# Reading a Minibinder Interface on Entamoeba Calmodulin

The binder covers a hollow lined with phenylalanine and methionine side chains, together with the charged residues and loops around it. This surface belongs to a putative calmodulin from Entamoeba, and the binder is a 70-residue minibinder built from two helices.

Target sequence: MSSLTEEQKKKFKATFKHYDKDKDGQITFEELGQILRGMGRNTTDVEIYQMQQIHGSDKLDEATYLALLAQKLQEPDSVEEIQKAFDTFFGPGKTTITVDEFKAMMMEFGERVSEDEADELVKDIGLNKEGCIDIKRFIDHVFESK

Starting binder: SKERIKQFLIEEMESLQEDMKSAIEEIRALRASGDSSSDTMKEIIRLRIRLLVLYVRYMDALKEYEKLSQ

Computed backbone of the complex, before any changes:
């Protein structure tokens, strides 16, 4: 079942045409991997290989390509993607952040959250024994694991 | 082939920038509504976390683009 909007289909069809060098209506699974990684999806070579094995061919046509993208885009932003973003912003391997680090994230870019608003959220999340915010608890609080 | 991949990355970076702009506009709409409820504040925070995810995706695309431009 497809969940792609017409705007998404138009964009993805244009991308397919960019990669279809031979104009034979097909692209390789290697090219699919490049497309997914360019969309910021952390898709491994193992996952691409597995898709290829299930499909049974080196190449895929536009209809199959759109179906695979629709499937991958139905997946919500995963906890892993959110953790990767936090690793990029705060440094790898962190399970906690300080209140100052949290406020910097909430106030640094885009439409800033006020310090008063950030303080209210910290109060709702709660601090661990070291006086820091637990990242998993923060994510669970905000996203309600659903 | 290299130039086609670079064009794909440019278009993806532009799409990510549009998505970030839309998230910012949604935050502004929520703040302009005057609703200070806990649910509204949580939605704003979700949108800011989405901005962070979009930013990281944008930086990944830019890094791939710069590699191909060397």
């Amino acid at each position: 079942m497809s969940s792609l909007t017409e705007e998404q289909k138009k964009k993805f069809k244009a991308t397919f045409k960019h990669y279809d060098k031979d104009k034979d209506g097909q692209i390789t699974f290697e090219e699919l991997g490049q497309i997914l990684r360019g969309m910021g999806r952390n898709t491994t070579d193992v996952e691409i290989y597995q898709m290829q094995q299930i499909h049974g061919s080196d190449k895929l046509d536009e209809a199959t390509y759109l179906a695979l993208l629709a499937q991958k885009l139905q997946e919500p932003d995963s906890v892993e993607e959110i953790q990767k973003a936090f690793d990029t912003f705060f440094g790898p391997g962190k399970t906690t952040i300080t209140v100052d680090e949290f406020k910097a994230m909430m106030m640094e870019f885009g439409e800033r959250v006020s310090e008063d608003e950030a303080d209210e959220l910290v109060k709702d999340i709660g601090l661990n024994k070291e006086g820091c915010i637990d990242i998993k608890r923060f994510i669970d609080h905000v996203f309600e694991s659903k | 082939s290299k130039e086609r991949i670079k064009q794909f990355l440019i278009e993806e970076m532009e799409s990510l920038q549009e998505d970030m702009k839309s998230a910012i506009e949604e935050i502004r709409a929520l703040r302009a509504s005057g609703d200070s409820s806990s649910d509204t504040m949580k939605e704003i925070i979700r949108l800011r976390i989405r901005l962070l995810v979009l930013y990281v995706r944008y930086m990944d695309a830019l890094k791939e683009y710069e590699k191909l431009s060397q």

Every structure and binding verdict here is a prediction from a modeled interface, not a measurement. Each mutant is compared with the parent sequence, meaning the best design up to that point.

## 1. R4A, L52Q and R57V

Binder R4 touches target H18, L52 sits among target A85, F86, F89 and F109, and R57 forms salt bridges with target D77 and E81. With all three replaced, predicted binding is reduced. The model cannot place the mutant reliably. Burying a polar glutamine and losing salt bridges are both plausible costs.

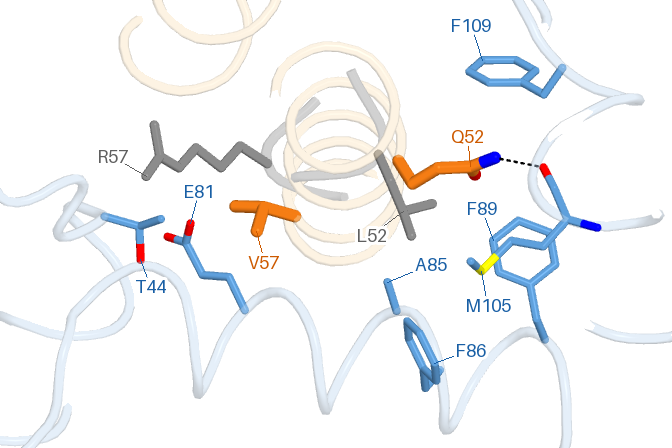
L52Q and R57V with target E81, F86, F89 and F109; old side chains are gray, new ones orange and target residues blue. Throughout, dashed lines are the polar contacts of just the one model drawn; a bond that most other predictions lack is treated as absent in the text.

## 2. Q7N and L51F

Neither Q7, on the binder's first helix, nor L51, on its second, contacts the target consistently. Predicted binding is essentially unchanged. F51 reaches target F109, but binder L52 loses F109 and A85, so the gain may be offset.

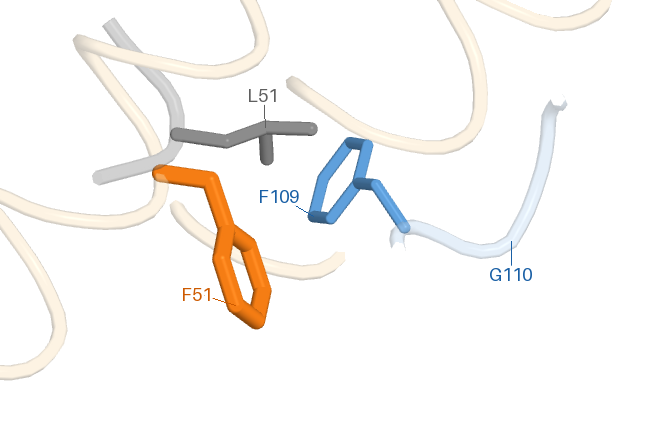
L51F with target F109 and G110.

## 3. E12Q

Binder E12 rests against target G38 and M39. The mutant comes out about level in the prediction. Glutamine keeps those contacts, suggesting that the negative charge matters little.

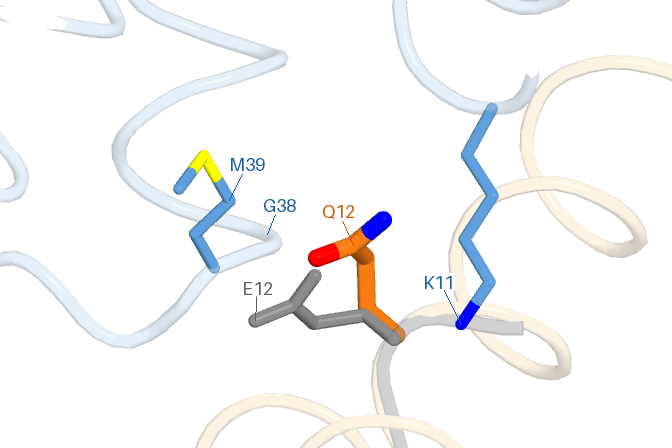
E12Q with target K11, G38 and M39.

## 4. D19F, R31K and L52M

Binder D19 has no stable partner, R31 pairs with target E117, and L52 occupies the hollow. The predicted effect is positive, and all three mutations enter the parent sequence.

F19 meets target F12, M39 and L73. K31 keeps the salt bridge and hydrogen-bonds to the backbone of target R112, while flexible M52 adds target M105 to leucine's contacts. Greater hydrophobic burial probably helps, though no single mutation can take the credit.

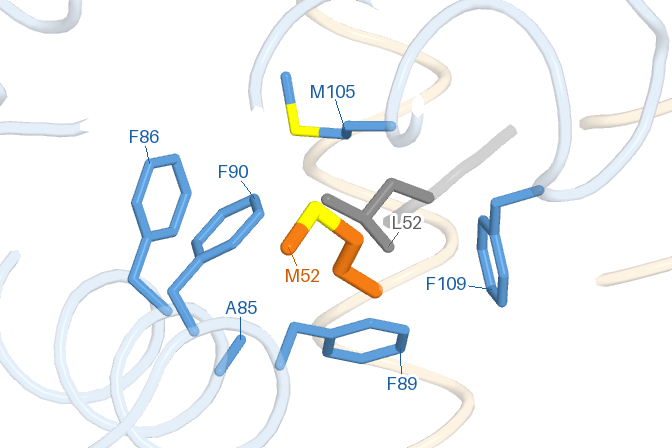
L52M with target F86, F89, M105 and F109.

## 5. L16D and L51Y

Binder L16 grazes target G38 to G40, and L51 now touches target F109. By the model, the mutant is about as likely to bind as the parent sequence. D16 finds no lasting partner and Y51 keeps F109, so both positions seem tolerant.

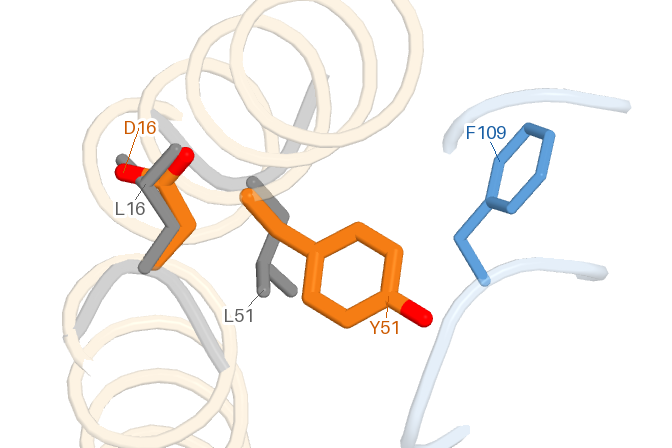
L16D and L51Y with target F109, the old binder overlaid on the new pose.

## 6. E12N and E18D

Binder E12 lies against target G38, and E18 only brushes target K11. The predicted effect is neutral. N12 hydrogen-bonds to the G38 backbone and D18 pairs with K11, but binder K31 loses its bridge to target E117. New polar contacts need not bring a net gain.

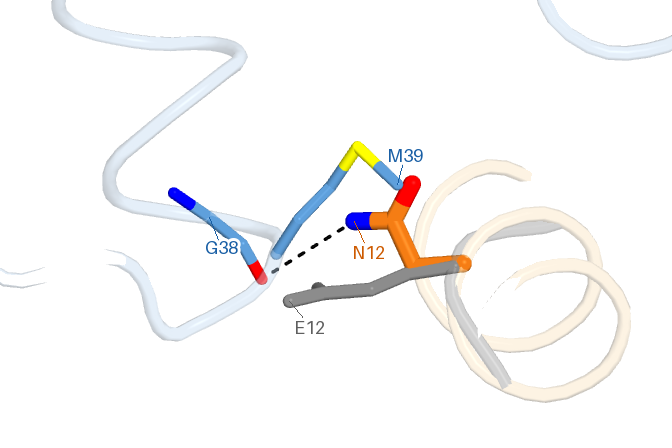
E12N with target G38 and M39, the old binder overlaid on the new pose.

## 7. F19V and M52I

Binder F19 contacts target F12, M39 and L73, while M52 fills the hollow. The mutant is inferior by the score, and its placement is uncertain. Valine may be too short, or branched isoleucine may fit less well than methionine.

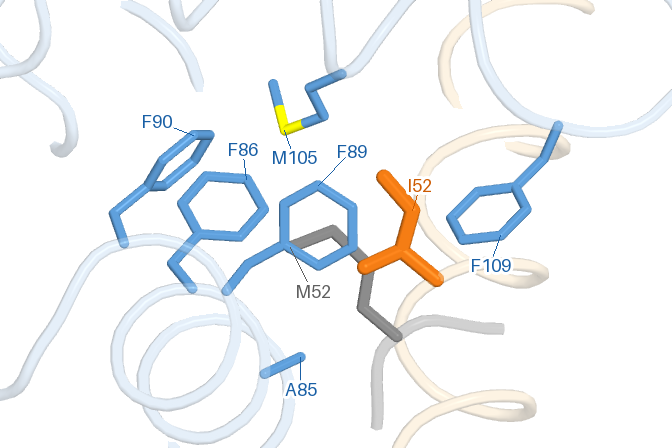
M52I with target F86, F89, M105 and F109.

## 8. K31F

Binder K31 bonds to target E117 and the R112 backbone. Predicted binding stays about the same. The ring lies against target E111 and V113, apparently compensating for the lost polar bonds.

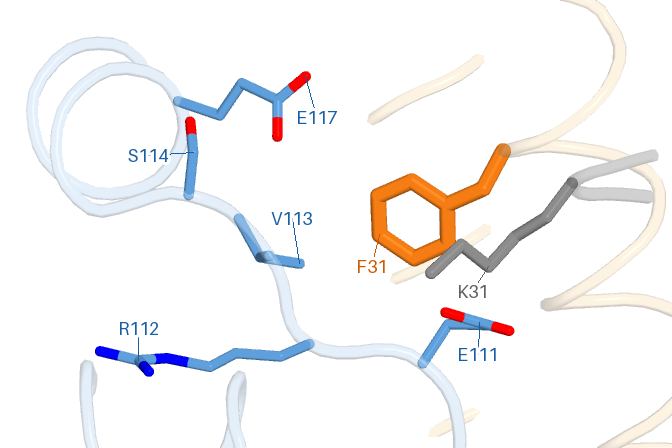
K31F with target E111, R112, V113 and E117.

## 9. I45L, M52F and L54D

Binder I45 nestles among target M106, L121, F138 and V142. M52 sits in the hollow, and L54 skims target M39 and G40. The mutant comes out behind in the prediction, with no dependable arrangement of the complex. Reshaping buried side chains could spoil the fit, although the new charge could also be responsible.

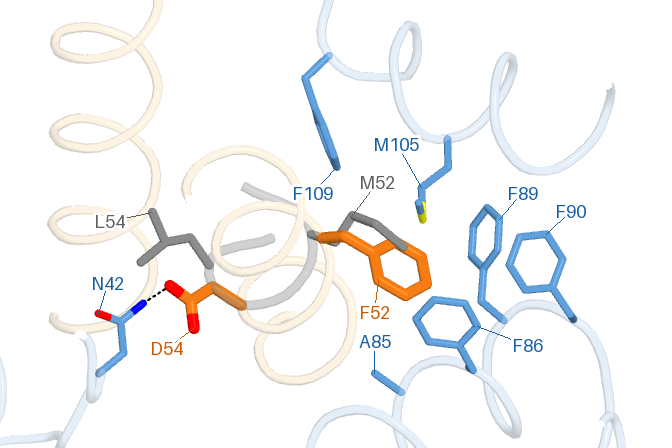
M52F and L54D with target N42, F86, F89 and F109.

## 10. E12R

In the parent sequence, binder E12 touches only target G38. Predicted binding is greatly improved, and R12 is carried forward.

Arginine hydrogen-bonds to target N42 and the backbone of R37 and R41, and binder S15 gains contacts with target G38 and M39. Glutamine and asparagine offered no clear benefit here, so the likely advantage is a long side chain whose guanidinium tip donates hydrogen bonds in several directions.

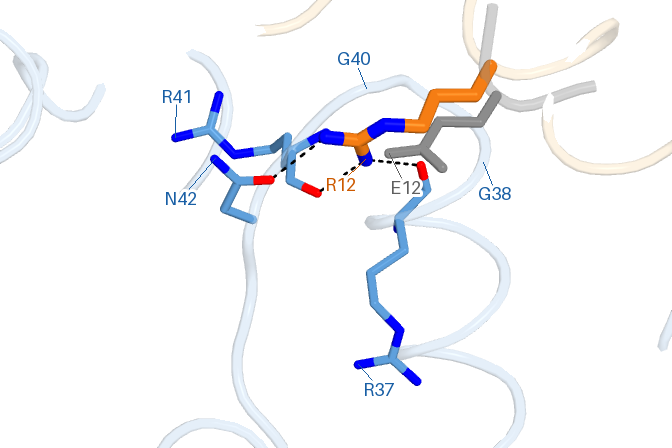
E12R with target R37, G40, R41 and N42.

## 11. R48K

Binder R48 hydrogen-bonds to the backbone of target M106, F109 and E111. The mutant is superior by the score and becomes the parent sequence. Lysine preserves those bonds, trading contact with target R112 and V113 for M105. Its compact charged tip may fit better among the backbone carbonyls.

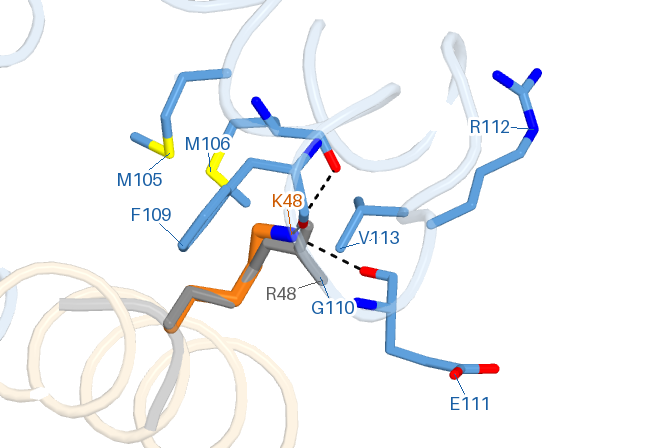
R48K with target M105, M106, F109 and E111.

## 12. S38K

Binder S38 hardly reaches target D124. The prediction shows no real difference. K38 forms a salt bridge with D124, but binder K31 loses its bridge to target E117, perhaps canceling the gain.

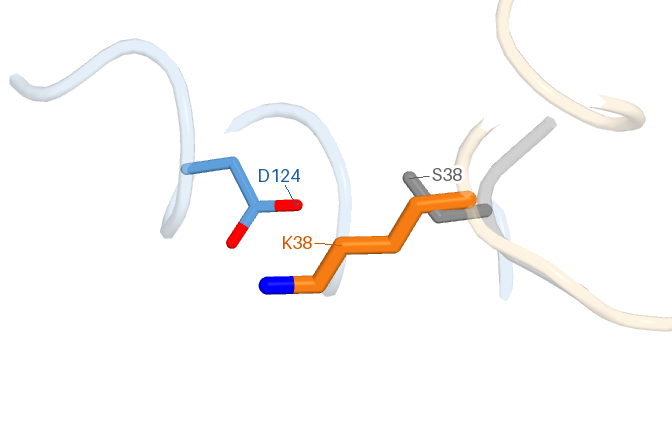
S38K with target D124.

## 13. S15Q

Binder S15 fits against target M39. By the model, the mutant is far less likely to bind. Q15 contacts target F12 instead, and binder R12 loses target G40 and its hydrogen bond to the R37 backbone. The larger side chain probably disturbs the close approach of the first helix.

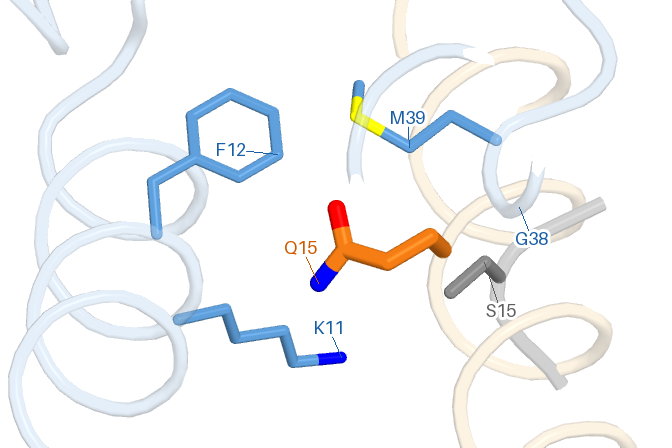
S15Q with target F12, G38 and M39.

## 14. S38K, R50L and S69A

Binder S38 is at the edge of target D124, R50 pairs with target D77, and S69 has no regular partner. Predicted binding is roughly unchanged. K38 again bridges to D124, L50 meets target Q74 and E75, and A69 stays free. Binder R12 swaps its backbone bonds to target R37 and R41 for one to G38, so gains and losses may balance.

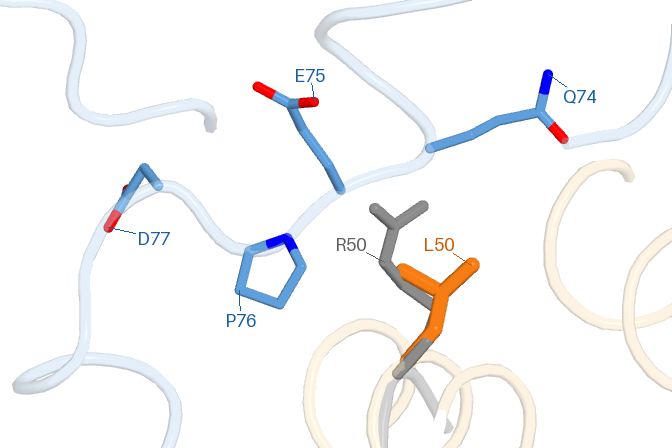
R50L with target Q74, E75 and D77.

## 15. R28A and Y55M

Binder R28 forms a salt bridge with target E111, and Y55 lies against target F89 and F109. The mutant comes out ahead in the prediction, and both mutations are kept.

A28 gives up the bridge, M55 retains both phenylalanines, and binder I27 and K31 gain contacts along the target's G110 to V113 loop. Slimmer side chains may let the binder settle closer, but their separate effects are unknown.

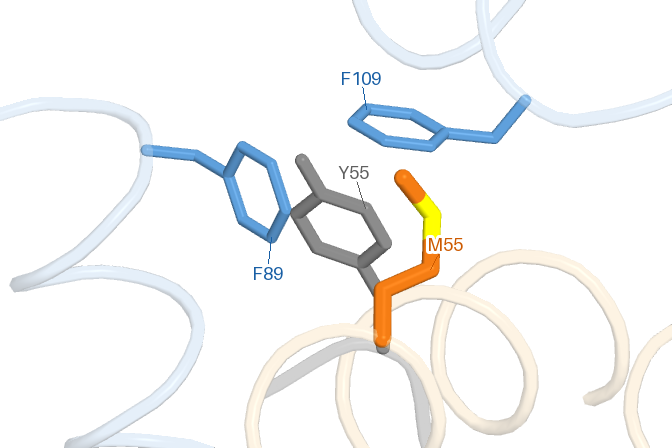
Y55M with target F89 and F109.

## 16. R12K

Binder R12 bonds to target N42 and the backbone of R37 and R41. The predicted effect is negative. Lysine touches target G38 and G40 but makes none of those hydrogen bonds, so positive charge alone appears insufficient.

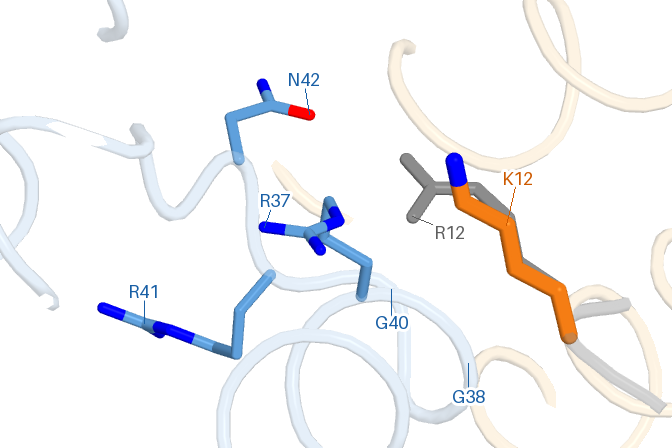
R12K with target R37, G38, G40, R41 and N42.

## 17. L16M and F19Y

Binder L16 now contacts target G40, and F19 contacts target L73. Predicted binding is sharply reduced. M16 shifts to target M39, Y19 has no consistent partner, and binder R12 loses its bond to the target R37 backbone. Tyrosine's hydroxyl may suit the nonpolar patch poorly, though M16 could also displace the helix.

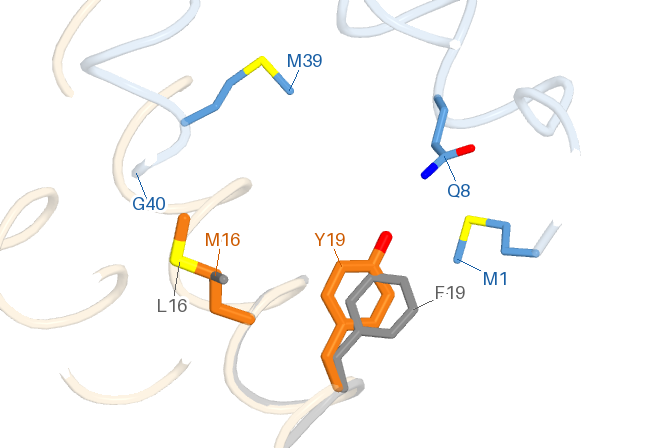
L16M and F19Y with target M39 and G40, the old binder overlaid on the new pose.

## 18. F19R, M41Y and K48H

Binder F19 touches target L73, M41 lies against target V113, E117 and L121, and K48 bonds to the backbone of target M106, F109 and E111. The mutant is far inferior by the score.

R19 sits near the like-charged target R41, and H48 loses the backbone bonds. Y41 gains bonds to the backbone of target E117 and A118. Repulsion and lost anchoring probably outweigh that gain.

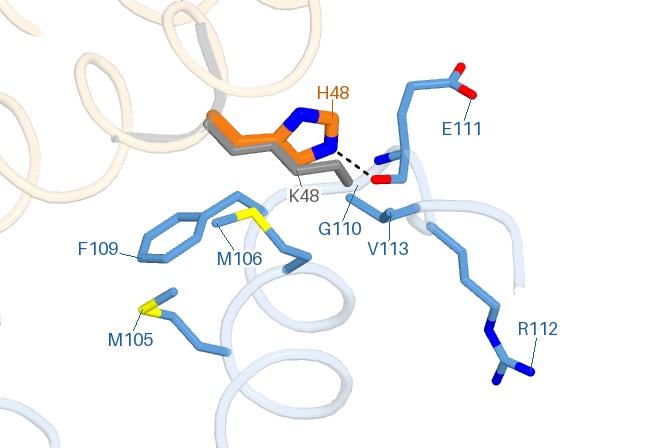
K48H with target M106, F109 and E111.

## What this target wants from a binder

The best design is mutant 15, which carries E12R, D19F, R28A, R31K, R48K, L52M and Y55M. Its interface is modeled with confidence, and its predicted binding is far better than the starting binder's.

Final binder: SKERIKQFLIERMESLQEFMKSAIEEIAALKASGDSSSDTMKEIIRLKIRLMVLMVRYMDALKEYEKLSQ

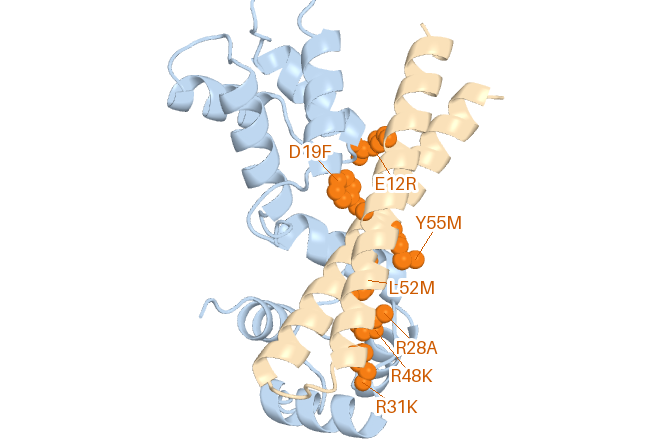
The final complex, with the target pale blue, the binder pale orange and side chains that differ from the start as orange spheres.

The predictions favor a hydrophobic face on the binder's second helix. I45 and I49 meet the patch around target F138, while M52, M55 and V56 gather around target F89. Binder R57 and D60 add salt bridges at the rim, although their individual value is untested.

Single mutations give the clearest preferences: arginine at binder position 12 and lysine at 48, each donating hydrogen bonds to target backbone, and a small serine at 15. Phenylalanine at 19 and methionine at 52 also appear favored, but they were only changed alongside other positions.

The predictions argue against lysine at 12 and glutamine at 15. Less directly, they discourage histidine at 48, replacing F19, and polar, β-branched or aromatic residues at 52. Extra peripheral salt bridges bring little predicted benefit compared with a close hydrophobic fit and well-placed backbone hydrogen bonds.